Nanobody design against Mediator subunit 31 from Galdieria

An arginine in a loop, flanked by a tyrosine-rich helical surface, marked the binding site on Mediator of RNA polymerase II transcription subunit 31 from Galdieria. The sequence used may cover only one domain of the protein.

Target sequence: MEHSPITEKERFELELELLESFANPMYIHYLAQSGLLDDPAFQRYLHYLQYWQRKPYVYYVEFPHALAFLKLLQVESFRQAMKRQEFALMVYQQQVCSEITCNGK

Starting nanobody: EVQLVESGGGLVQAGGSLGLSCSASGLDFSRVEMGWYRQAPGKQREFVARIFIRGITDYADTVKGRFTISRDNAKNTVYLQMNSLKPEDTAVYYCSSVDIDDNEYWGQGTLVTVSS

This is the structural model for those sequences.
């Protein structure tokens, strides 16, 4: 925290921007294919980002499904499955159905 | 093994000040929120103050403006500075920790007695 080359405000904004990018399952697919989701250091960082699930940080999150995907990203089988385009498209379709079409049923 | 050890409790006159500290071991201090609770004899344990992972603070209404919570991640320590103490602040003060996974840890407590 102290002696960071970036300010606390800049860190807050960068982390929030990254977190909200997880709202896009196809971006998660890209990360999976690149090998980043297999990096233990990145996995520890994903676990750390879970603090955005908690008050007061959760109040700043614009896209709640980013938090849902962050939770799934803690699960190894989800990270591996997201390497497959077919699975990522299925996740995308389930997201669209949940948010728009299926909520009325 | 996670351990939280409070220190700094004692006897103080009304209107006085007292600083409490809580040393944490066996956890990653940068990934926990820390808090202080208190319990007076015959009463329920009540929230006093907490400090979140990135440093935002929260206080009970009864202590706002008089108590200040702070943390030093390099020393794995949380502090509670108590000013303008009242006899009603007499209690056993407990340090608490909640990690990102919602695991809760508690210290053994330190007694603060505020005399008239």
């Amino acid at each position: 925290m102290e002696h960071s080359p970036i300010t606390e405000k800049e860190r807050f904004e960068l982390e929030l921007e990254l977190l909200e990018s997880f709202a896009n399952p196809m971006y998660i697919h890209y990360l999976a294919q690149s090998g980043l989701l297999d990096d233990p250091a990145f996995q520890r960082y994903l676990h750390y980002l879970q603090y955005w699930q908690r008050k007061p940080y959760v109040y700043y999150v614009e896209f709640p499904h980013a938090l849902a995907f962050l939770k799934l990203l803690q699960v190894e089988s989800f990270r591996q499955a997201m390497k497959r385009q077919e699975f990522a498209l299925m996740v995308y379709q389930q997201q669209v159905c949940s948010e728009i079409t299926c909520n009325g049923k | 093994e996670v351990q939280l050890v409070e220190s700094g409790g004692g006897l103080v006159q009304a209107g006085g000040s007292l600083g409490l500290s809580c040393s944490a071991s066996g956890l990653d201090f940068s990934r926990v929120e820390m808090g202080w609770y208190r319990q007076a004899p015959g009463k329920q344990r009540e929230f006093v103050a907490r400090i979140f992972i990135r440093g935002i603070t929260d206080y009970a209404d009864t202590v706002k403006g008089r108590f200040t919570i702070s943390r030093d991640n390099a020393k794995n320590t949380v502090y509670l500075q108590m000013n303008s103490l009242k006899p009603e602040d007499t209690a056993v003060y407990y340090c608490s920790s909640v990690d990102i996974d919602d695991n809760e840890y508690w210290g053994q407590g330190t007694l603060v007695t505020v005399s008239s």

All structures were computed, and computation rather than measurement decided whether a change strengthened, weakened or maintained binding. Residues were numbered sequentially along each chain, not by an antibody scheme, and both chains happened to have an R54.

In the starting model, the nanobody's CDR1 reached target R44, Y48 and R54. CDR2 covered target Y51, K55, P56 and Y57, and the binder's R54 formed a salt bridge with target E8. CDR3 met target H47, Y48, Q50 and R54. Every change below was made in the nanobody, and each variant was compared with the baseline, the best design up to that point.

1. I100R, in CDR3, was predicted to be severely damaging. The isoleucine had rested against target H47, Y48 and Q50, whereas the arginine variant could not be placed reliably. A long, positive side chain probably suited this largely aromatic patch poorly, especially with target R54 nearby. The baseline stood.

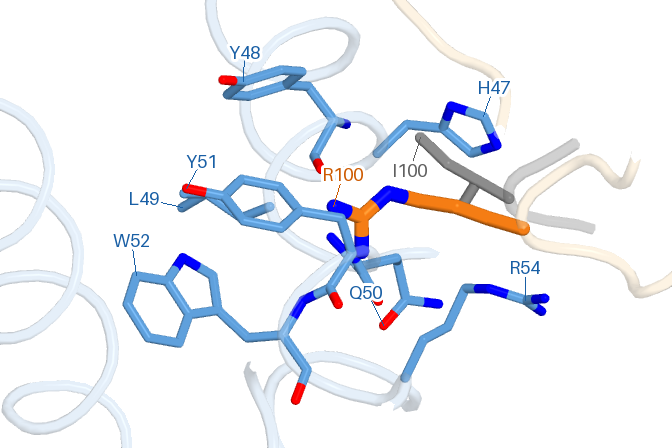
I100R laid onto the earlier design's pose near target H47, Y48, Q50, Y51 and R54, with the old side chain gray, the new one orange and target residues blue. The close-ups each come from a single predicted structure, whose polar contacts are dashed; the description keeps to bonds found in a majority of the models.

2. With I100L and D101W together in CDR3, predicted affinity decreased. The variant had no dependable binding pose, so its contacts could not be read. Tryptophan removed the carboxylate that had hydrogen-bonded to target H47 and added considerable bulk, but this variant alone could not separate the two changes. The pair was discarded.

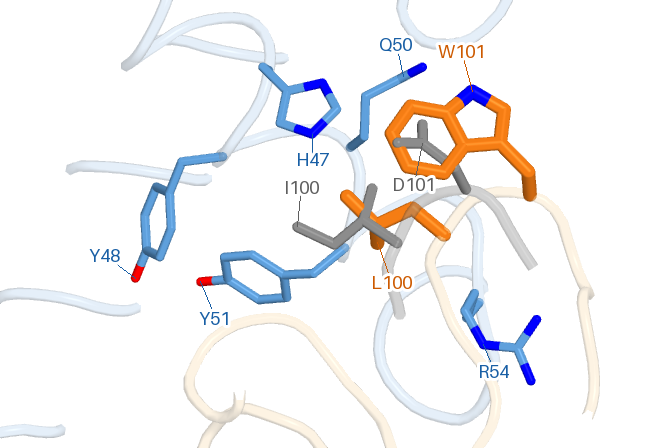
I100L and D101W with target H47, Y48, Q50, Y51 and R54.

3. I100L alone was predicted to bind more tightly. Leucine kept the contacts with target H47 and Y48 and touched Y51 in place of Q50. Branching farther from the backbone may have let it fit better among the rings. The result also pointed to D101W as the liability in variant 2. L100 entered the baseline.

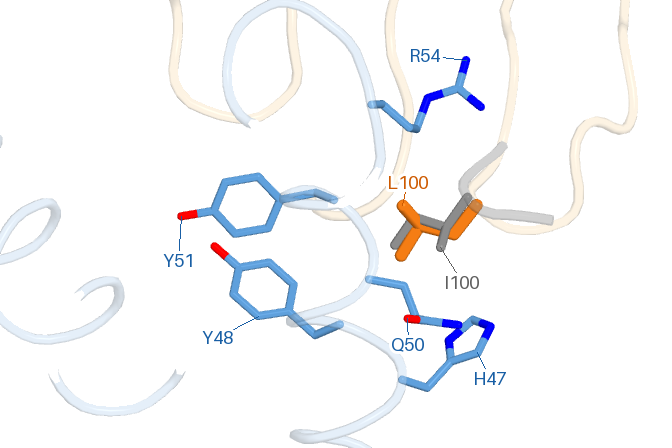
I100L with target H47, Y48, Q50, Y51 and R54.

4. For V98Y combined with L100Y, both in CDR3, the predicted effect was strongly negative. V98 had only grazed target R54, while L100 had nestled against target H47, Y48 and Y51. No trustworthy complex emerged with the two tyrosines. Crowding was a plausible cause, although either ring could have been responsible, and neither was kept.

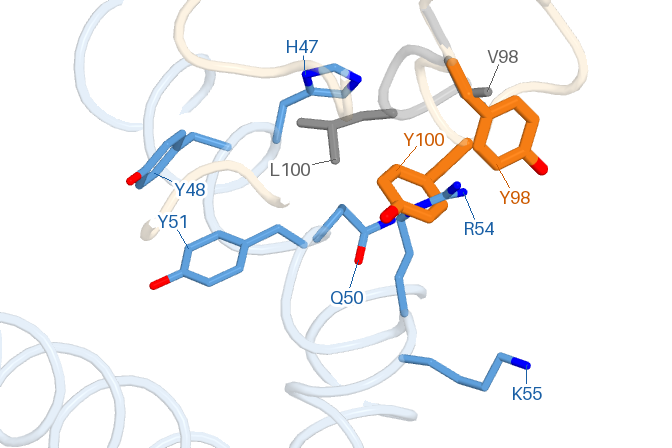
V98Y and L100Y laid onto the earlier design's pose near target H47, Y48, Q50, Y51, R54 and K55.

5. R31E, in CDR1, was predicted to be tolerated. Like arginine, glutamate hydrogen-bonded to target H47 and lay against Y48. The hydrogen bond to the backbone of target R44 disappeared, as did the one from binder D101 to target H47. A positive charge thus seemed unnecessary here, but with no gain the baseline retained R31.

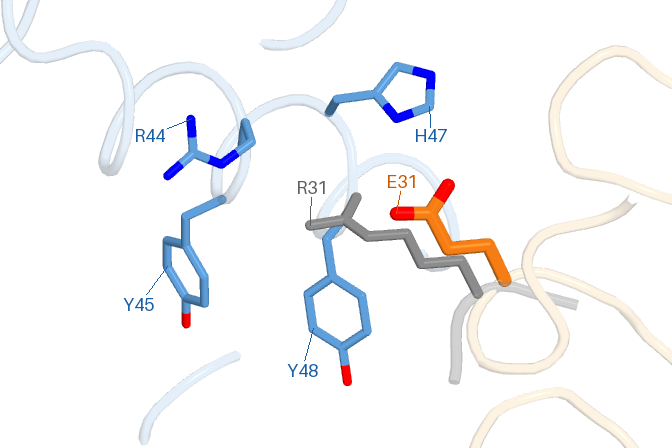
R31E with target R44, Y45, H47 and Y48.

6. F52L, in CDR2, was predicted to be harmful. Phenylalanine had spanned target K55, P56 and Y57, whereas leucine reached only Y57. Elsewhere, the backbone of binder D99 gained a hydrogen bond to target R54, and binder R31 lost its bond to target H47. A broad, flat ring probably covered the lysine and proline better, and F52 stayed.

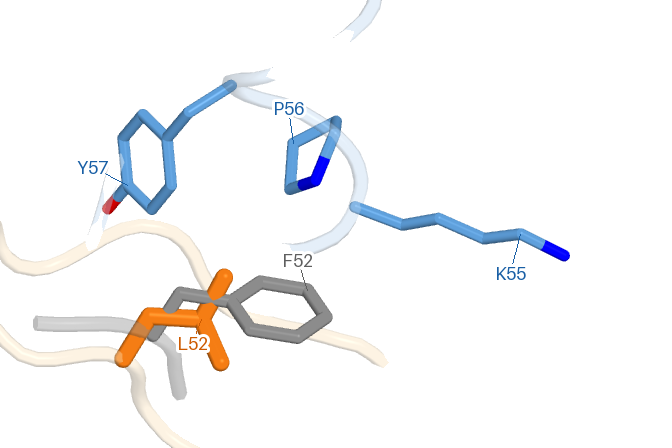
F52L with target K55, P56 and Y57.

7. D99E, in CDR3, lowered predicted affinity sharply. Aspartate had made only glancing contact with target R54, and the glutamate variant yielded no reliable pose. The contacts did not explain so large a loss, though the short side chain may have helped to shape the loop. D99 was retained.

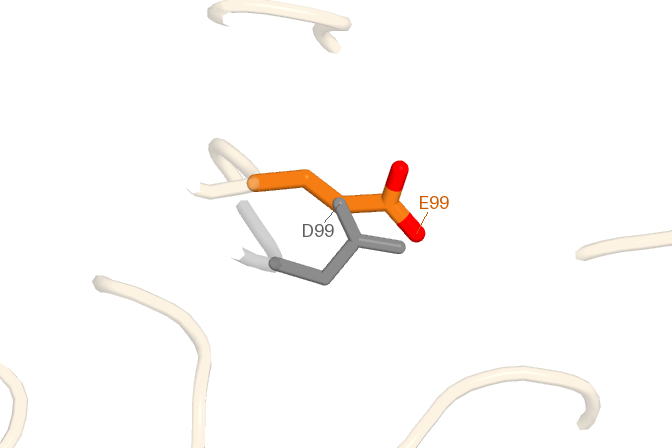
D99E, with no target residue close enough to be drawn.

8. R31F in CDR1 and I56L in CDR2 together left predicted affinity about the same. Phenylalanine exchanged the arginine's hydrogen bonds for packing across target R44, H47 and Y48, while leucine covered target P56 and Y57 as isoleucine had. Binder I53 newly touched target Y48 and binder L100 reached Q50, but D101 lost its bond to target H47. These gains and losses may have balanced, and the baseline was unchanged.

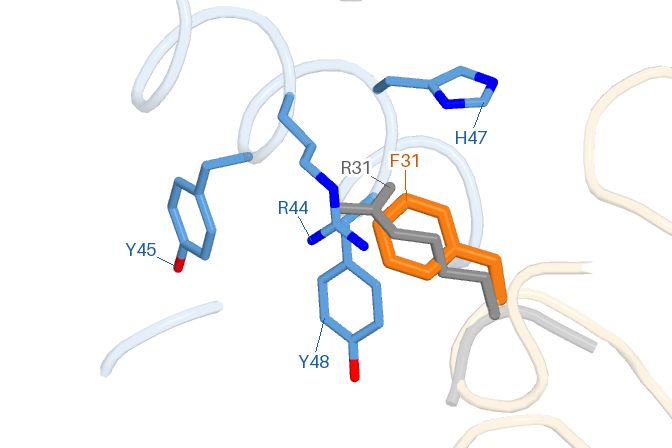
R31F with target R44, Y45, H47 and Y48.

9. The variant carrying E33R in CDR1 and D102N in CDR3 was predicted to bind far more weakly. Both acids had formed salt bridges with target R54, and the new design had no credible docking arrangement. Reversing one charge and neutralizing the other probably made the surroundings hostile to that arginine, although their separate effects remained unknown. Both acids stayed.

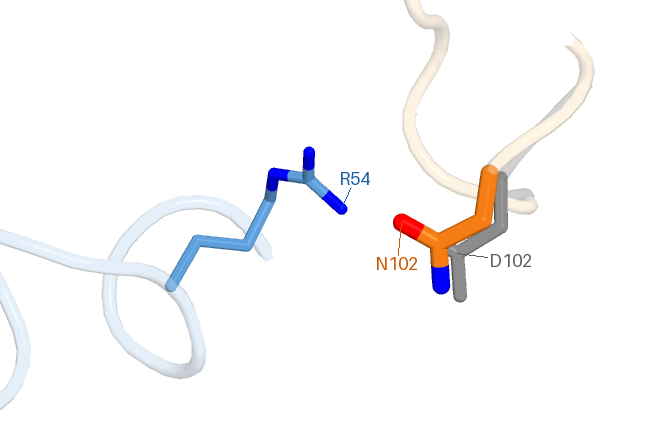
D102N laid onto the earlier design's pose beside target R54.

10. V98L, in CDR3, was predicted to be helpful. Leucine settled against target R54, which valine had scarcely reached. The backbone of binder D99 gained a hydrogen bond to that arginine, while binder E33 lost its salt bridge to it. An arginine has a hydrocarbon stem as well as a charged tip, and covering more of the side chain may have outweighed the loss. L98 was carried forward.

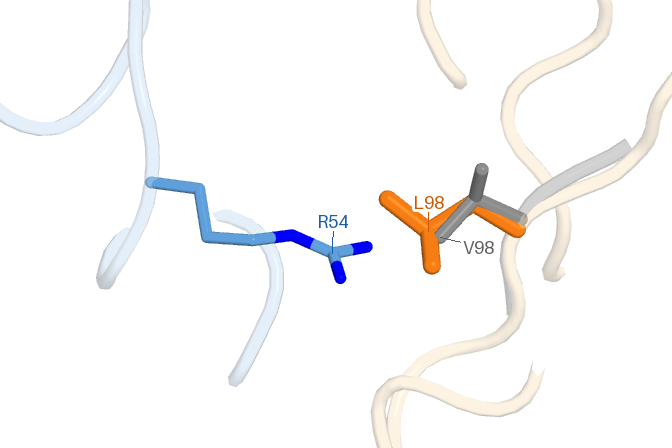
V98L beside target R54.

11. For L98Y, the predicted effect was neutral. Tyrosine leaned on target R54 much as leucine had, suggesting that sufficient reach mattered more than exact shape. Since a ring was accommodated here, L100Y became the likelier cause of the loss in variant 4. The baseline kept L98.

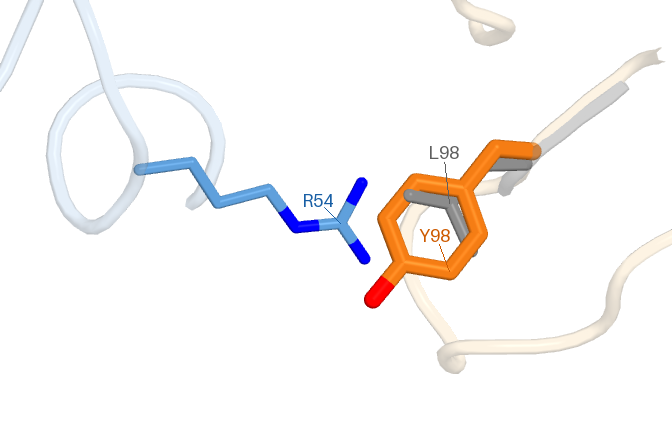
L98Y beside target R54.

12. Predicted affinity fell with D101E, in CDR3. Glutamate preserved the hydrogen bond to target H47, and the backbone of binder L100 even gained one to target R54, so the contacts did not account for the decline. Together with variant 2, this suggested a preference for a short side chain. D101 remained.

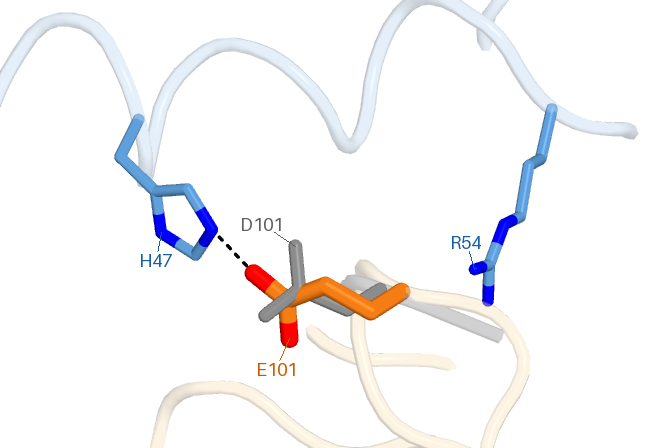
D101E with target H47 and R54.

13. R31K, in CDR1, was predicted to be damaging. Lysine kept the charge and the contact with target Y48 but lost hold of target R44 and H47, while binder F52 picked up a contact with target K55. Glutamate and phenylalanine had both still engaged H47 in the tolerated variants, so reaching that histidine may have mattered more than charge. R31 was kept.

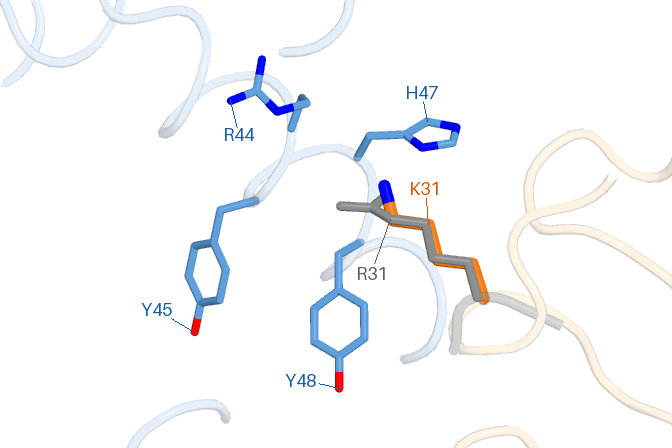
R31K with target R44, Y45, H47 and Y48.

14. With I56D, in CDR2, predicted affinity increased. Aspartate stayed against target P56 and Y57 and added a hydrogen bond to Y57, which neither isoleucine nor leucine had made. The binder's R54 also changed partners, gaining contact with target F12 and a salt bridge with E15 while giving up its packing against R11 and its hydrogen bond to Y48. The benefit plausibly came from both effects, and D56 joined the baseline.

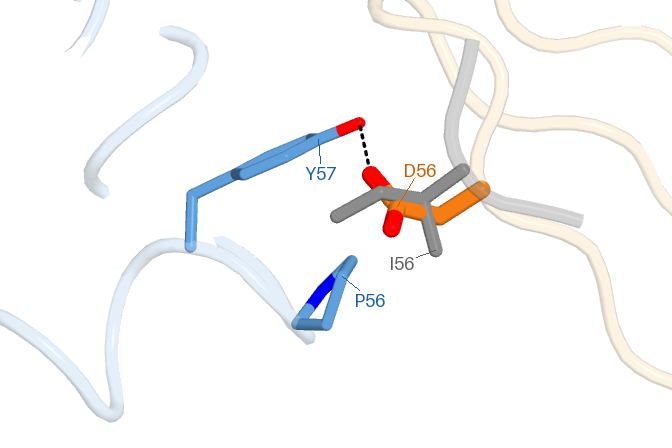
I56D with target P56 and Y57.

15. R50D and F52Y, both in CDR2, were together predicted to be advantageous. Binder R50 had placed a positive charge near target K55, and aspartate removed that likely repulsion without forming a lasting contact of its own. Tyrosine covered target K55, P56 and Y57 as phenylalanine had. Binder E33 regained its salt bridge with target R54, and binder L100 and D101 added packing against target Q50 and H47, respectively. Both changes were adopted.

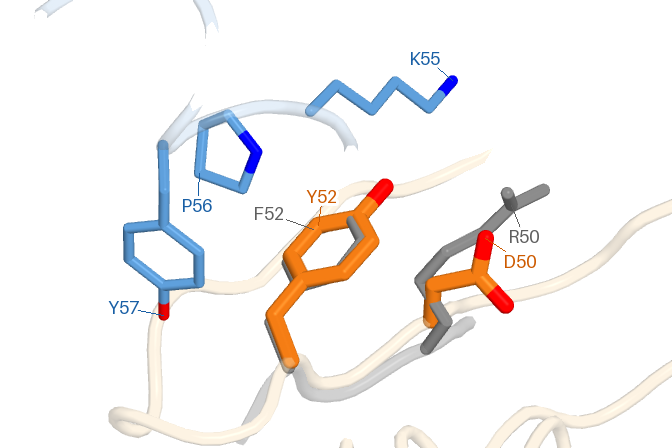
R50D and F52Y with target K55, P56 and Y57.

16. Y52F was predicted to be harmless, with no clear gain. Either ring lay across target K55, P56 and Y57, although binder D101 lost its packing against target H47. The hydroxyl therefore seemed dispensable, which pointed to R50D as the main source of the improvement in variant 15. The baseline retained Y52.

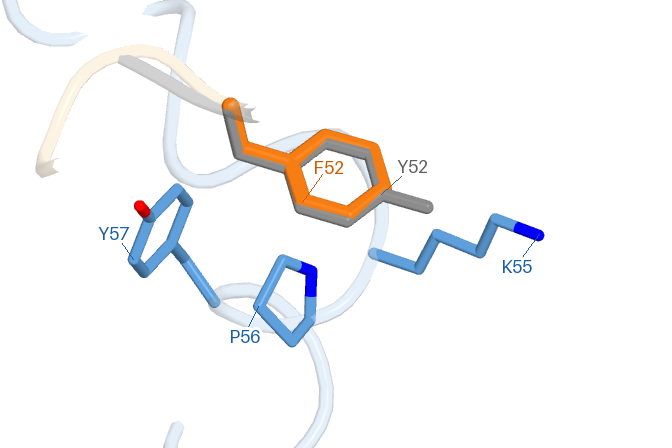
Y52F with target K55, P56 and Y57.

17. The S30W variant, changed in CDR1, was predicted to bind more weakly. Tryptophan merely brushed target Y48, as serine had, while binder L100 and D101 lost their packing against target Q50 and H47. The extra bulk added no useful contact and may have disturbed how the loops sat. S30 stayed.

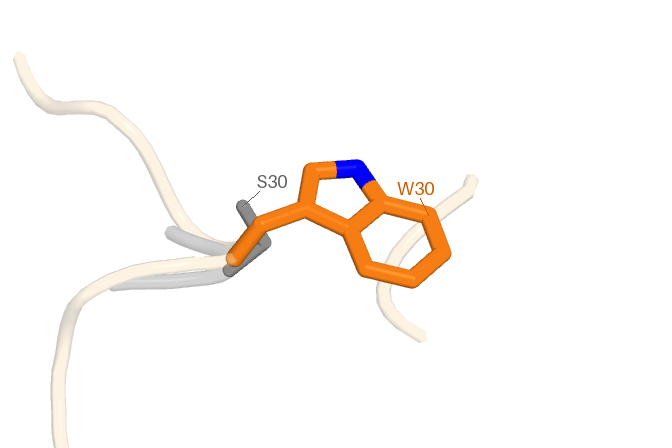
S30W, with no target residue close enough to be drawn.

The best design overall was variant 15, which carried R50D, F52Y, I56D, V98L and I100L. It had a confidently modelled interface and was predicted to bind far more tightly than the starting nanobody.

Final sequence: EVQLVESGGGLVQAGGSLGLSCSASGLDFSRVEMGWYRQAPGKQREFVADIYIRGDTDYADTVKGRFTISRDNAKNTVYLQMNSLKPEDTAVYYCSSLDLDDNEYWGQGTLVTVSS

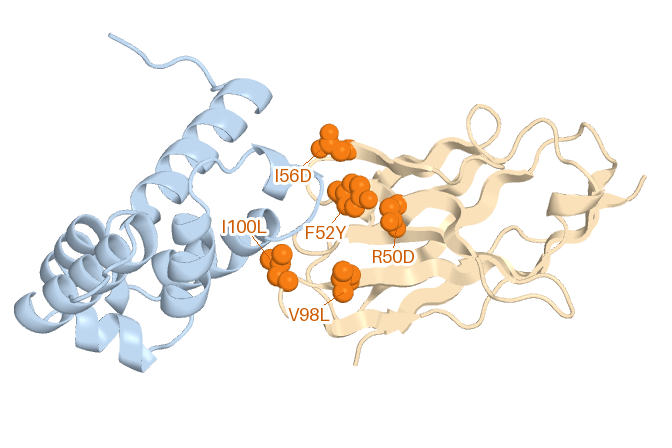
The whole final complex, with the target pale blue, the binder pale orange and the side chains that differ from the start shown as orange spheres.

Around target R54, the predictions favored the acids E33 and D102, with a leucine or tyrosine at binder position 98 to lie against the arginine. On the patch formed by target H47, Y48, Q50 and Y51, they favored leucine at binder position 100, flanked by aspartates. Binder position 31 accepted varied chemistry when it still reached target H47 and Y48.

Over target K55, P56 and Y57, the predictions favored an aromatic ring at binder position 52, an aspartate at 56 able to hydrogen-bond to Y57, and aspartate rather than arginine at 50. The final model also paired binder R54 with target E8 and E15, and binder D28 with target R44, although neither binder position was varied.

The predictions argued against removing the acids around target R54 together, and against arginine or probably tyrosine at binder position 100. They also disfavored larger residues at 99 and 101, leucine at 52, lysine at 31 and tryptophan at 30.